The target was chaperone modulatory protein CbpM from Alphaproteobacteria: MMRVDEIVEQIETLQRSDLDAWISEALISPQEDAGTLFFSEMECARIRLICTLHYELEIDAETVPVVLSLVDQLHQTRQRLLKLTAAVAAQDKAVQAAILAAIDLGDGIDEKS

The starting antibody Fv, with its heavy (HC) and light (LC) chains each numbered sequentially, was: VH: QVQLVQSGAEVKKPGSSVKVSCKASGGTLSNNIISWVRQAPGQGLEWMGWISPSRGKTNYAQKFQGRVIITADESSNTAYMELNSLKSEDTAVYYCAKGDRRRGRRRGGGGRGAFDIWGQGTMVTVSS VL: DIVLTQTPLSLPVSLGDQASISCRSSQSGSYYDLFPSVHWYLQKPGQSPKLLIYKTTNLASGVPDRFSGSGSGTDFTLKISRVEAEDLGVYFCSQVSEYDVITFGAGTKLELK

Modelled complex:
Amino acid sequence: MMRVDEIVEQIETLQRSDLDAWISEALISPQEDAGTLFFSEMECARIRLICTLHYELEIDAETVPVVLSLVDQLHQTRQRLLKLTAAVAAQDKAVQAAILAAIDLGDGIDEKS
Amino acid sequence: QVQLVQSGAEVKKPGSSVKVSCKASGGTLSNNIISWVRQAPGQGLEWMGWISPSRGKTNYAQKFQGRVIITADESSNTAYMELNSLKSEDTAVYYCAKGDRRRGRRRGGGGRGAFDIWGQGTMVTVSS
Amino acid sequence: DIVLTQTPLSLPVSLGDQASISCRSSQSGSYYDLFPSVHWYLQKPGQSPKLLIYKTTNLASGVPDRFSGSGSGTDFTLKISRVEAEDLGVYFCSQVSEYDVITFGAGTKLELK
Repeated sequence: MMRVDEIVEQIETLQRSDLDAWISEALISPQEDAGTLFFSEMECARIRLICTLHYELEIDAETVPVVLSLVDQLHQTRQRLLKLTAAVAAQDKAVQAAILAAIDLGDGIDEKS
Repeated sequence: QVQLVQSGAEVKKPGSSVKVSCKASGGTLSNNIISWVRQAPGQGLEWMGWISPSRGKTNYAQKFQGRVIITADESSNTAYMELNSLKSEDTAVYYCAKGDRRRGRRRGGGGRGAFDIWGQGTMVTVSS
Repeated sequence: DIVLTQTPLSLPVSLGDQASISCRSSQSGSYYDLFPSVHWYLQKPGQSPKLLIYKTTNLASGVPDRFSGSGSGTDFTLKISRVEAEDLGVYFCSQVSEYDVITFGAGTKLELK
């Protein structure tokens, strides 16, 4: 967890006015506890990405949300895959083998999705 | 094009302080991040901290927090590193190094956290 | 903080050999870490470090093309296609954290057999 003013001090390029704009646009969301605003570790990582896109790559303000949406969708897909993989790993070896065999048979059929 | 020239070697007693200077020529410090990196004899590189003069920000390695003070004087185009409460383990060559603030491929900088210009080093010997 | 592990610590070579130096980062990036990278420096005896490669693959100004860098995620490599006498010295990798904290590897000494 990191206070809003702390992350501005640690990240060399980050200007407070830009951070405030991203909050107002709902690109990032601070949490409040006892009157203090702070970011989770996940939100701090998201802020670092926005800093890279905005300050280092000079990506237009309109494009930053598109990149964030794509990264979020990729993460959600990976999380679903990890959950499925864990569920498969929890099954008997015969069930695992059947699933793997079905995936191999279906690879050419499901290319379009 | 930019050169960093550091102050001369120093011999210090334990418990004292040292202040090393780093003067830029052929360019200005204000648009750059200036880092201080030390190297004990026969050892590797150890980052101490950086200053961003134009943004008024500093960042210190945890090991040196509370002992190091990094400053810059834009009028003299000089950065300073002060290390307090010296111990024999602080015997090292102290380098200043600059990174290019211009990031992104179209600006051709050295990337975030890369140091493309280094000072010649300042030997600080701490002995009783 | 980041820990960078370089291997090997000493690399004896003959002139004309290929050389390969590894740098492994302890930083496992969040899914927002799209641009994991390292920088590489060469320090010859009695000299200041010199930047060779920045952002994993980019040669610094004046660095000959026998040097190359590669890697992604946590594993990074510096290669020299044909070692020359001026390439001897200690190679350091470095990385910057999400909070602009700098770390160096312990170094790899490239030396004649």

All structures and all effects of sequence changes described here were inferred from computational prediction, not measured.

The first step combined HC S52T and HC K57F, and the predicted consequence was much weaker binding than the starting design, our initial reference. Both residues sat in CDR-H2. The serine had hydrogen bonded to target E12, and the lysine to the backbone of target V8, I11, E12 and L14. The variant could not be placed reliably. Phenylalanine cannot donate those bonds, a plausible cause, although the threonine's added methyl may also have interfered.

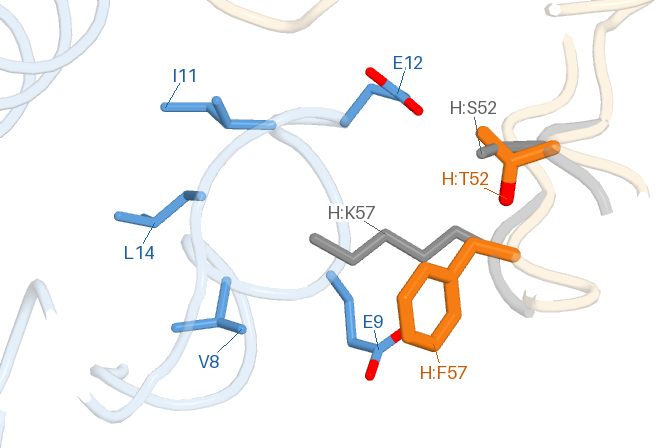
HC K57F and HC S52T overlaid on the earlier pose near target V8, E9, I11, E12 and L14, with old side chains gray, new ones orange and target residues blue. Dashes in these pictures mark polar contacts in a single prediction; the text counts only contacts that most of the models share.

Next, HC R55D with LC D100E was flagged for a possible large loss of affinity. HC R55 in CDR-H2 had formed a salt bridge with target E12, while LC D100 in CDR-L3 had bonded to the E12 backbone and paired with target R48. No dependable pose emerged. Aspartate might repel E12, and the longer glutamate might overreach its partners.

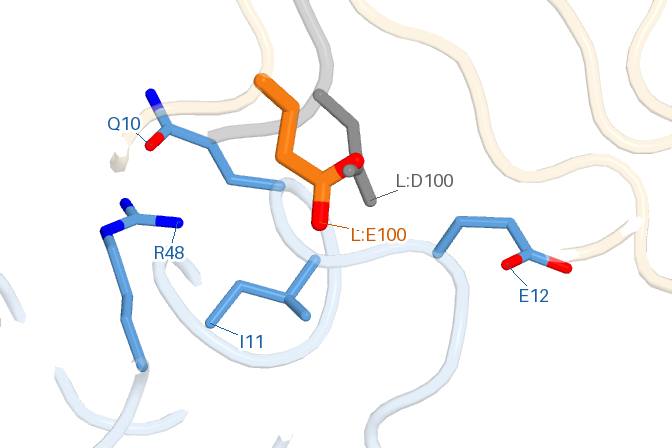
LC D100E beside target Q10, I11, E12 and R48.

Carrying HC R103Y and HC G108A, both in CDR-H3, the antibody was probably a stronger binder, and it became the reference. The tyrosine lay against target E56 as the arginine had, position 108 had no persistent contact either way, and HC R55 actually lost its salt bridge to target E12. These contacts did not explain the gain.

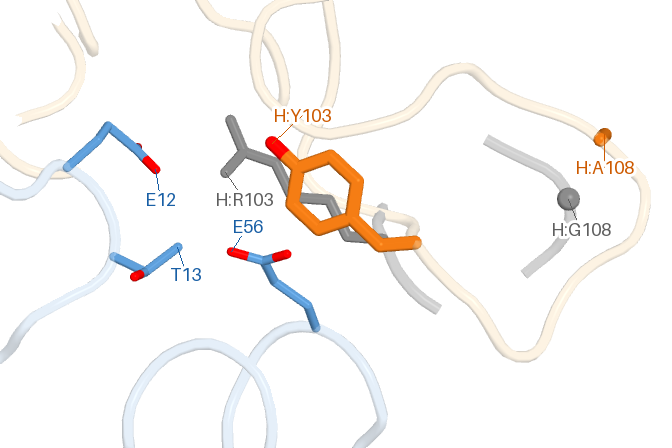
HC R103Y and HC G108A with target E12, T13 and E56.

The pairing of LC Y31F and LC Y99S was likely a major setback. In CDR-L1, Y31 had rested on target M42, V71 and H75 and hydrogen bonded to D72. In CDR-L3, Y99 had covered target M2, Q10 and C44. One change removed a hydroxyl and the other most of a large side chain, but with the resulting pose uncertain, their effects could not be separated.

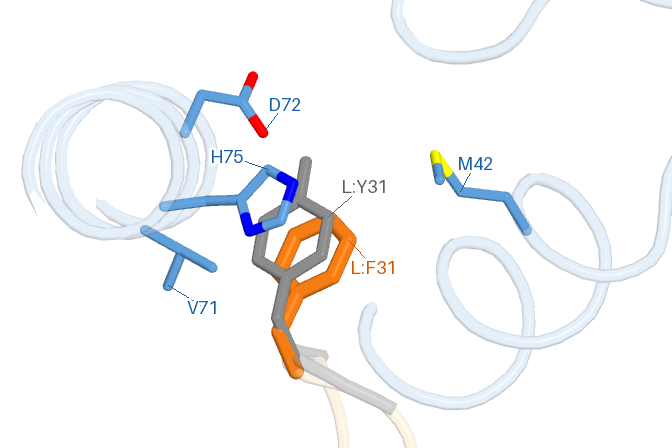
LC Y31F next to target M42, V71, D72 and H75.

In the model, HC R105N and LC Y32S rendered the binder far less sticky toward the target. LC Y32 in CDR-L1 had nestled among target M42, A45, R46, L49 and V71, hydrogen bonding to R46 and D72. Serine held none of this, presumably being too short to reach. In CDR-H3, the asparagine also gave up the salt bridge from HC R105 to target E58, so both changes cost contacts.

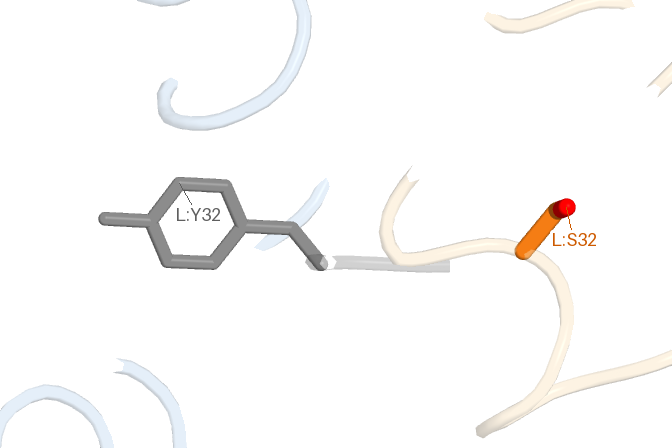
LC Y32S with the old binder overlaid on the new pose and no target residue near enough to draw.

For HC N59I with HC R101K, the computed consequence was greatly weakened binding. N59 in CDR-H2 had hydrogen bonded to the backbone of target Q10, and R101 in CDR-H3 had formed a salt bridge with target E12. The model found no convincing placement. An isoleucine side chain cannot make that hydrogen bond, and lysine keeps the charge but lacks arginine's reach and flat guanidinium, so either could have mattered.

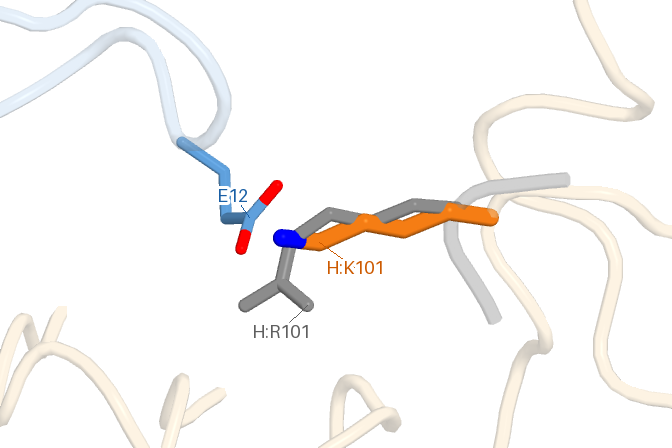
HC R101K overlaid on the earlier pose beside target E12.

The step with LC Y31D and LC Y99Q raised a flag for a possible steep drop in affinity. The pose was again unresolved. Aspartate would bring a negative charge to the patch around target M42 and V71, close to acidic D72, while glutamine would offer M2 and C44 less nonpolar surface than tyrosine had. Both seemed poor chemical matches, though neither was tested alone.

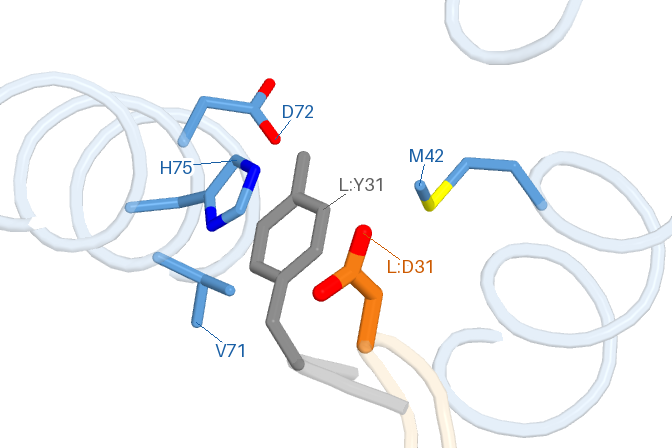
LC Y31D overlaid on the earlier pose near target M42, V71, D72 and H75.

With HC R55Y and LC Y32E, the antibody was probably a weaker binder than the reference. The new HC tyrosine leaned on target E12 and T13, which the arginine had only grazed in this reference. The glutamate, however, kept no lasting hold on the site LC Y32 had filled. LC Y31 and F35 moved against target L49, while LC L34 lost it. As with serine, the result suggested that this partly hydrophobic site favored the tyrosine.

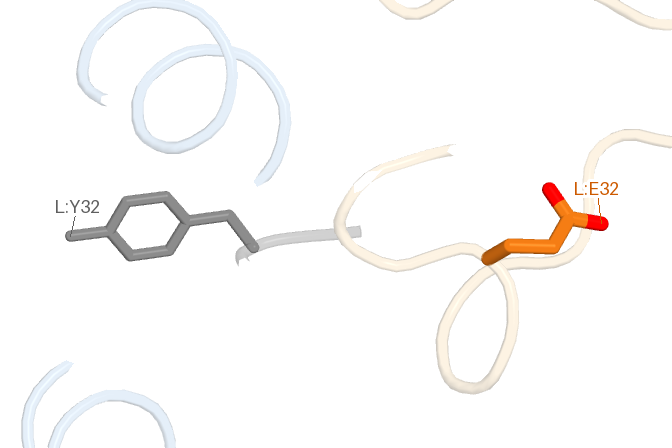
LC Y32E with the old binder overlaid on the new pose and no target residue within drawing range.

HC G104Y together with LC Y99N was likely a severe setback. The CDR-H3 glycine had merely brushed target E56, and no trustworthy pose showed where a ring there would go. It might have crowded or stiffened the loop. Still, every variant so far with a smaller polar residue at LC 99 had fared badly, hinting that the surface around target M2 preferred something more hydrophobic.

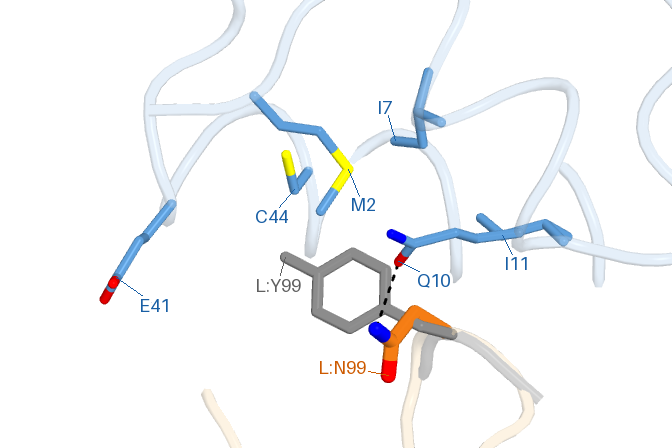
LC Y99N among target M2, I7, Q10, I11, E41 and C44.

As modelled, HC R112H and LC F35N left the binder much less sticky. R112 in CDR-H3 had formed a salt bridge with target E56 and lain against R48 despite their like charges, while F35 in CDR-L1 had touched target T52. The complex was too uncertain to read. A shorter, mostly neutral histidine would probably forfeit the salt bridge, and asparagine would remove a nonpolar face from the target helix.

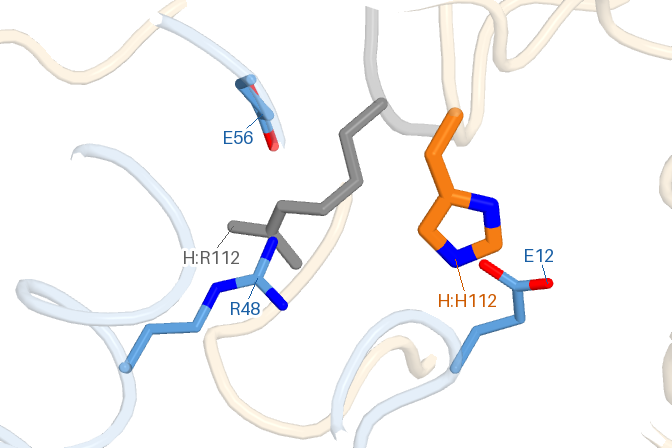
HC R112H with target E12, R48 and E56.

The expected consequence of HC G109S and LC Y31P was strengthened binding, and both passed into the new reference. The CDR-H3 serine, like the glycine, had no regular contact with the target. Proline kept target M42 and H75 but relinquished V71 and the hydrogen bond to D72, while HC R55 recovered its salt bridge with target E12. Proline may have steadied CDR-L1, though the credit could not be assigned. Tyrosine was evidently dispensable at LC 31, which cast more suspicion on LC 99 in the earlier paired changes.

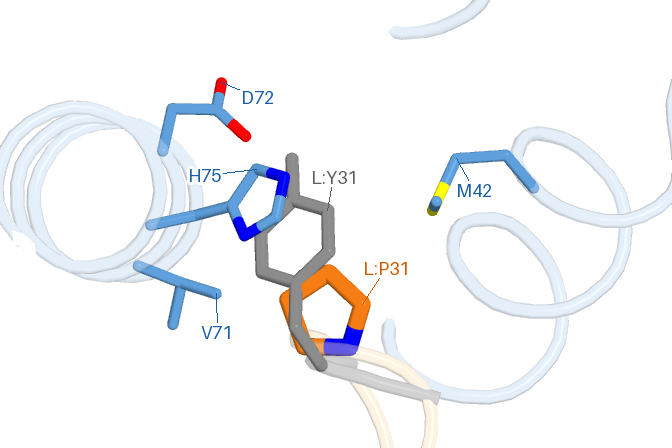
LC Y31P beside target M42, V71, D72 and H75.

HC I33L with HC T58V came up as possibly neutral for affinity, and the reference stayed as it was. Leucine in CDR-H1 met target E12 just as isoleucine had, and valine in CDR-H2 skimmed target E9 as threonine had. HC Y103 slipped off target E56 with no evident net cost. Similar size probably let both replacements fit.

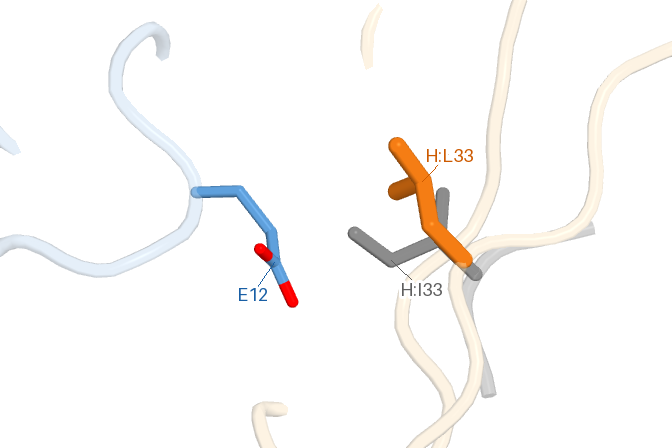
HC I33L next to target E12.

Bearing HC R55S, HC K57H and LC E98S, the antibody was probably a far weaker binder. The serine at HC 55 lost the salt bridge to target E12, and the histidine traded the lysine's backbone bonds for contacts with target E6 and E9. The pose shifted, and HC I33, W50 and S52 lost contacts with E12 too. In CDR-L3, S98 retained the glutamate's backbone hydrogen bond to target R48, so the damage seemed to center on the heavy chain's hold on the E12 loop.

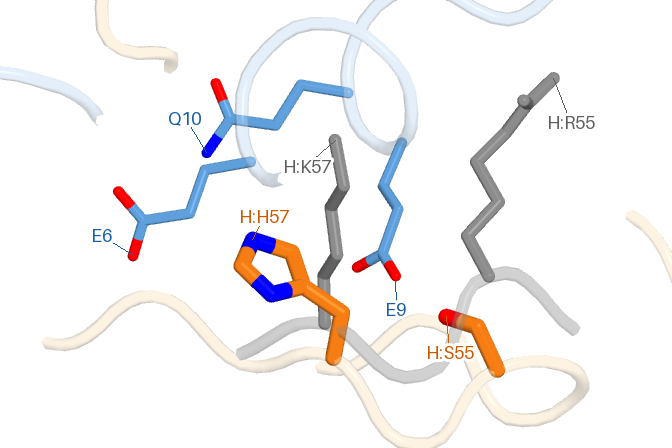
HC K57H and HC R55S near target E6, E9 and Q10, with the old binder overlaid on the new pose.

The combination of HC I33V and HC N59D was likely a large step backward. No reliable arrangement was found. Valine would offer target E12 less surface than isoleucine or leucine. Aspartate, unlike asparagine, has no side-chain donor for the backbone of target Q10, and it would add negative charge near an acidic stretch. Both replacements of HC N59 had now appeared in poorly scoring pairs, which was suggestive but not decisive.

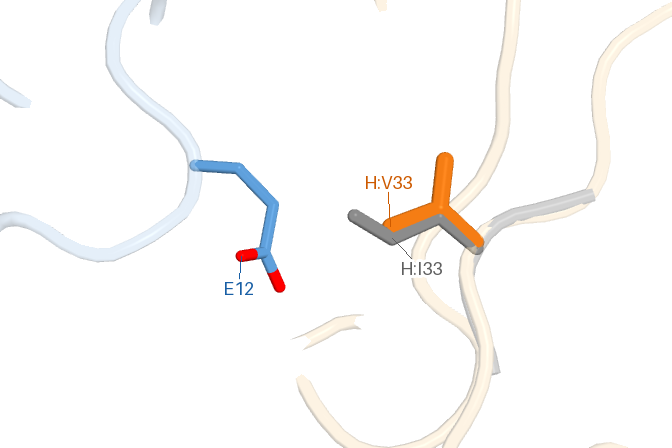
HC I33V overlaid on the earlier pose beside target E12.

In the prediction, LC Y32H and LC D100T made the binder much less sticky toward the target. Its position on the target was also in doubt. Histidine offered a ring, but probably lacked the tyrosine's reach to target R46 and D72. Threonine removed the charge that had paired with target R48. Either loss could have undermined the light chain's footing.

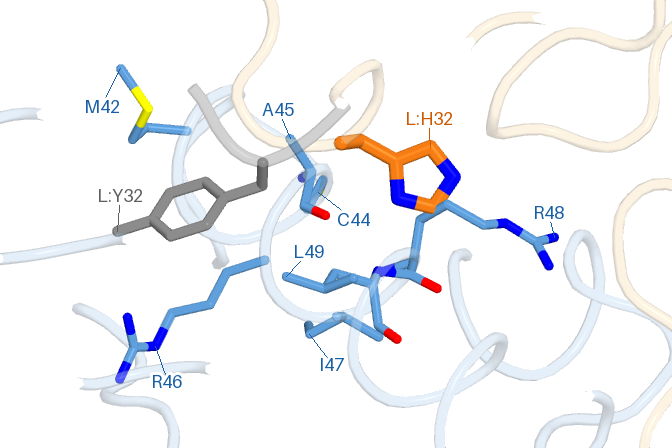
LC Y32H overlaid on the earlier pose with target M42, C44, A45, R46, I47, R48 and L49.

For LC L34I, LC E98V and LC Y99I, the predicted consequence was stronger binding, and all three were kept. I34 in CDR-L1 held target L49 but released V71. V98 preserved the contacts with target A45 and R48, including the backbone hydrogen bond, and picked up C44, which I99 gave up while staying on M2 and Q10. Meanwhile HC W50 and N59 settled against target Q10, and HC T58 gained a backbone hydrogen bond to E9. Compact hydrophobic side chains in CDR-L3 may have let both chains seat more closely, although no single change was isolated.

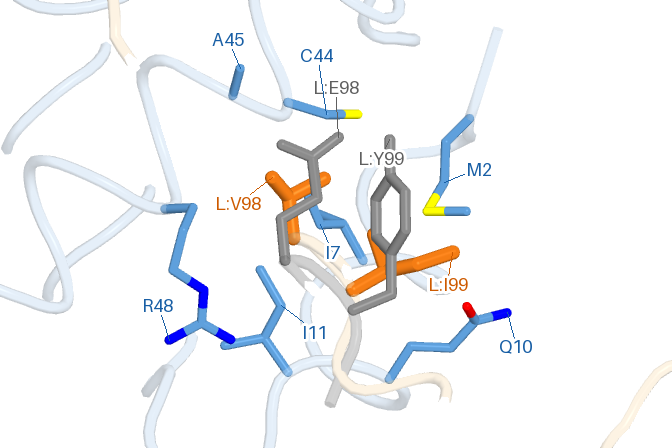
LC E98V and LC Y99I among target M2, I7, Q10, I11, C44, A45 and R48.

That design was the best overall, with a confidently modelled interface and far better predicted binding than the start. It carried HC R103Y, G108A and G109S, and LC Y31P, L34I, E98V and Y99I: VH: QVQLVQSGAEVKKPGSSVKVSCKASGGTLSNNIISWVRQAPGQGLEWMGWISPSRGKTNYAQKFQGRVIITADESSNTAYMELNSLKSEDTAVYYCAKGDRRYGRRRASGGRGAFDIWGQGTMVTVSS VL: DIVLTQTPLSLPVSLGDQASISCRSSQSGSPYDIFPSVHWYLQKPGQSPKLLIYKTTNLASGVPDRFSGSGSGTDFTLKISRVEAEDLGVYFCSQVSVIDVITFGAGTKLELK

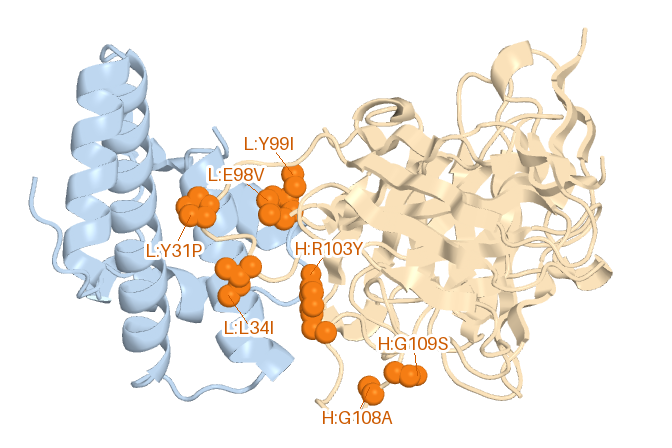
The whole final complex, with the target pale blue, the binder pale orange and side chains that differ from the start shown as orange spheres.

Taken together, the predictions favored a binder that held both the target's E12 loop and its neighboring helices. At the loop, they favored hydrogen-bond donors and positive charge: HC K57 and N59 for the exposed backbone, and HC S52 and R55 for E12 itself, with HC W50 and an isoleucine or leucine at HC 33 alongside. LC D100 linked the two regions through the E12 backbone and target R48. HC R101 and R112 also seemed worth keeping, although their salt bridges were absent from the final model.

On the helices, the predictions favored tyrosine at LC 32, combining a ring for the hydrophobic site with a hydroxyl for target R46 and D72. Around it they favored nonpolar side chains: proline at LC 31, isoleucine at 34 and 99, phenylalanine at 35 and valine at 98. They disfavored variants that replaced LC Y32 or D100, put smaller polar residues at LC 99, stripped donors from HC 57 or 59, or added acid to CDR-H2. Because changes always came in groups, these preferences remained inferences about individual positions.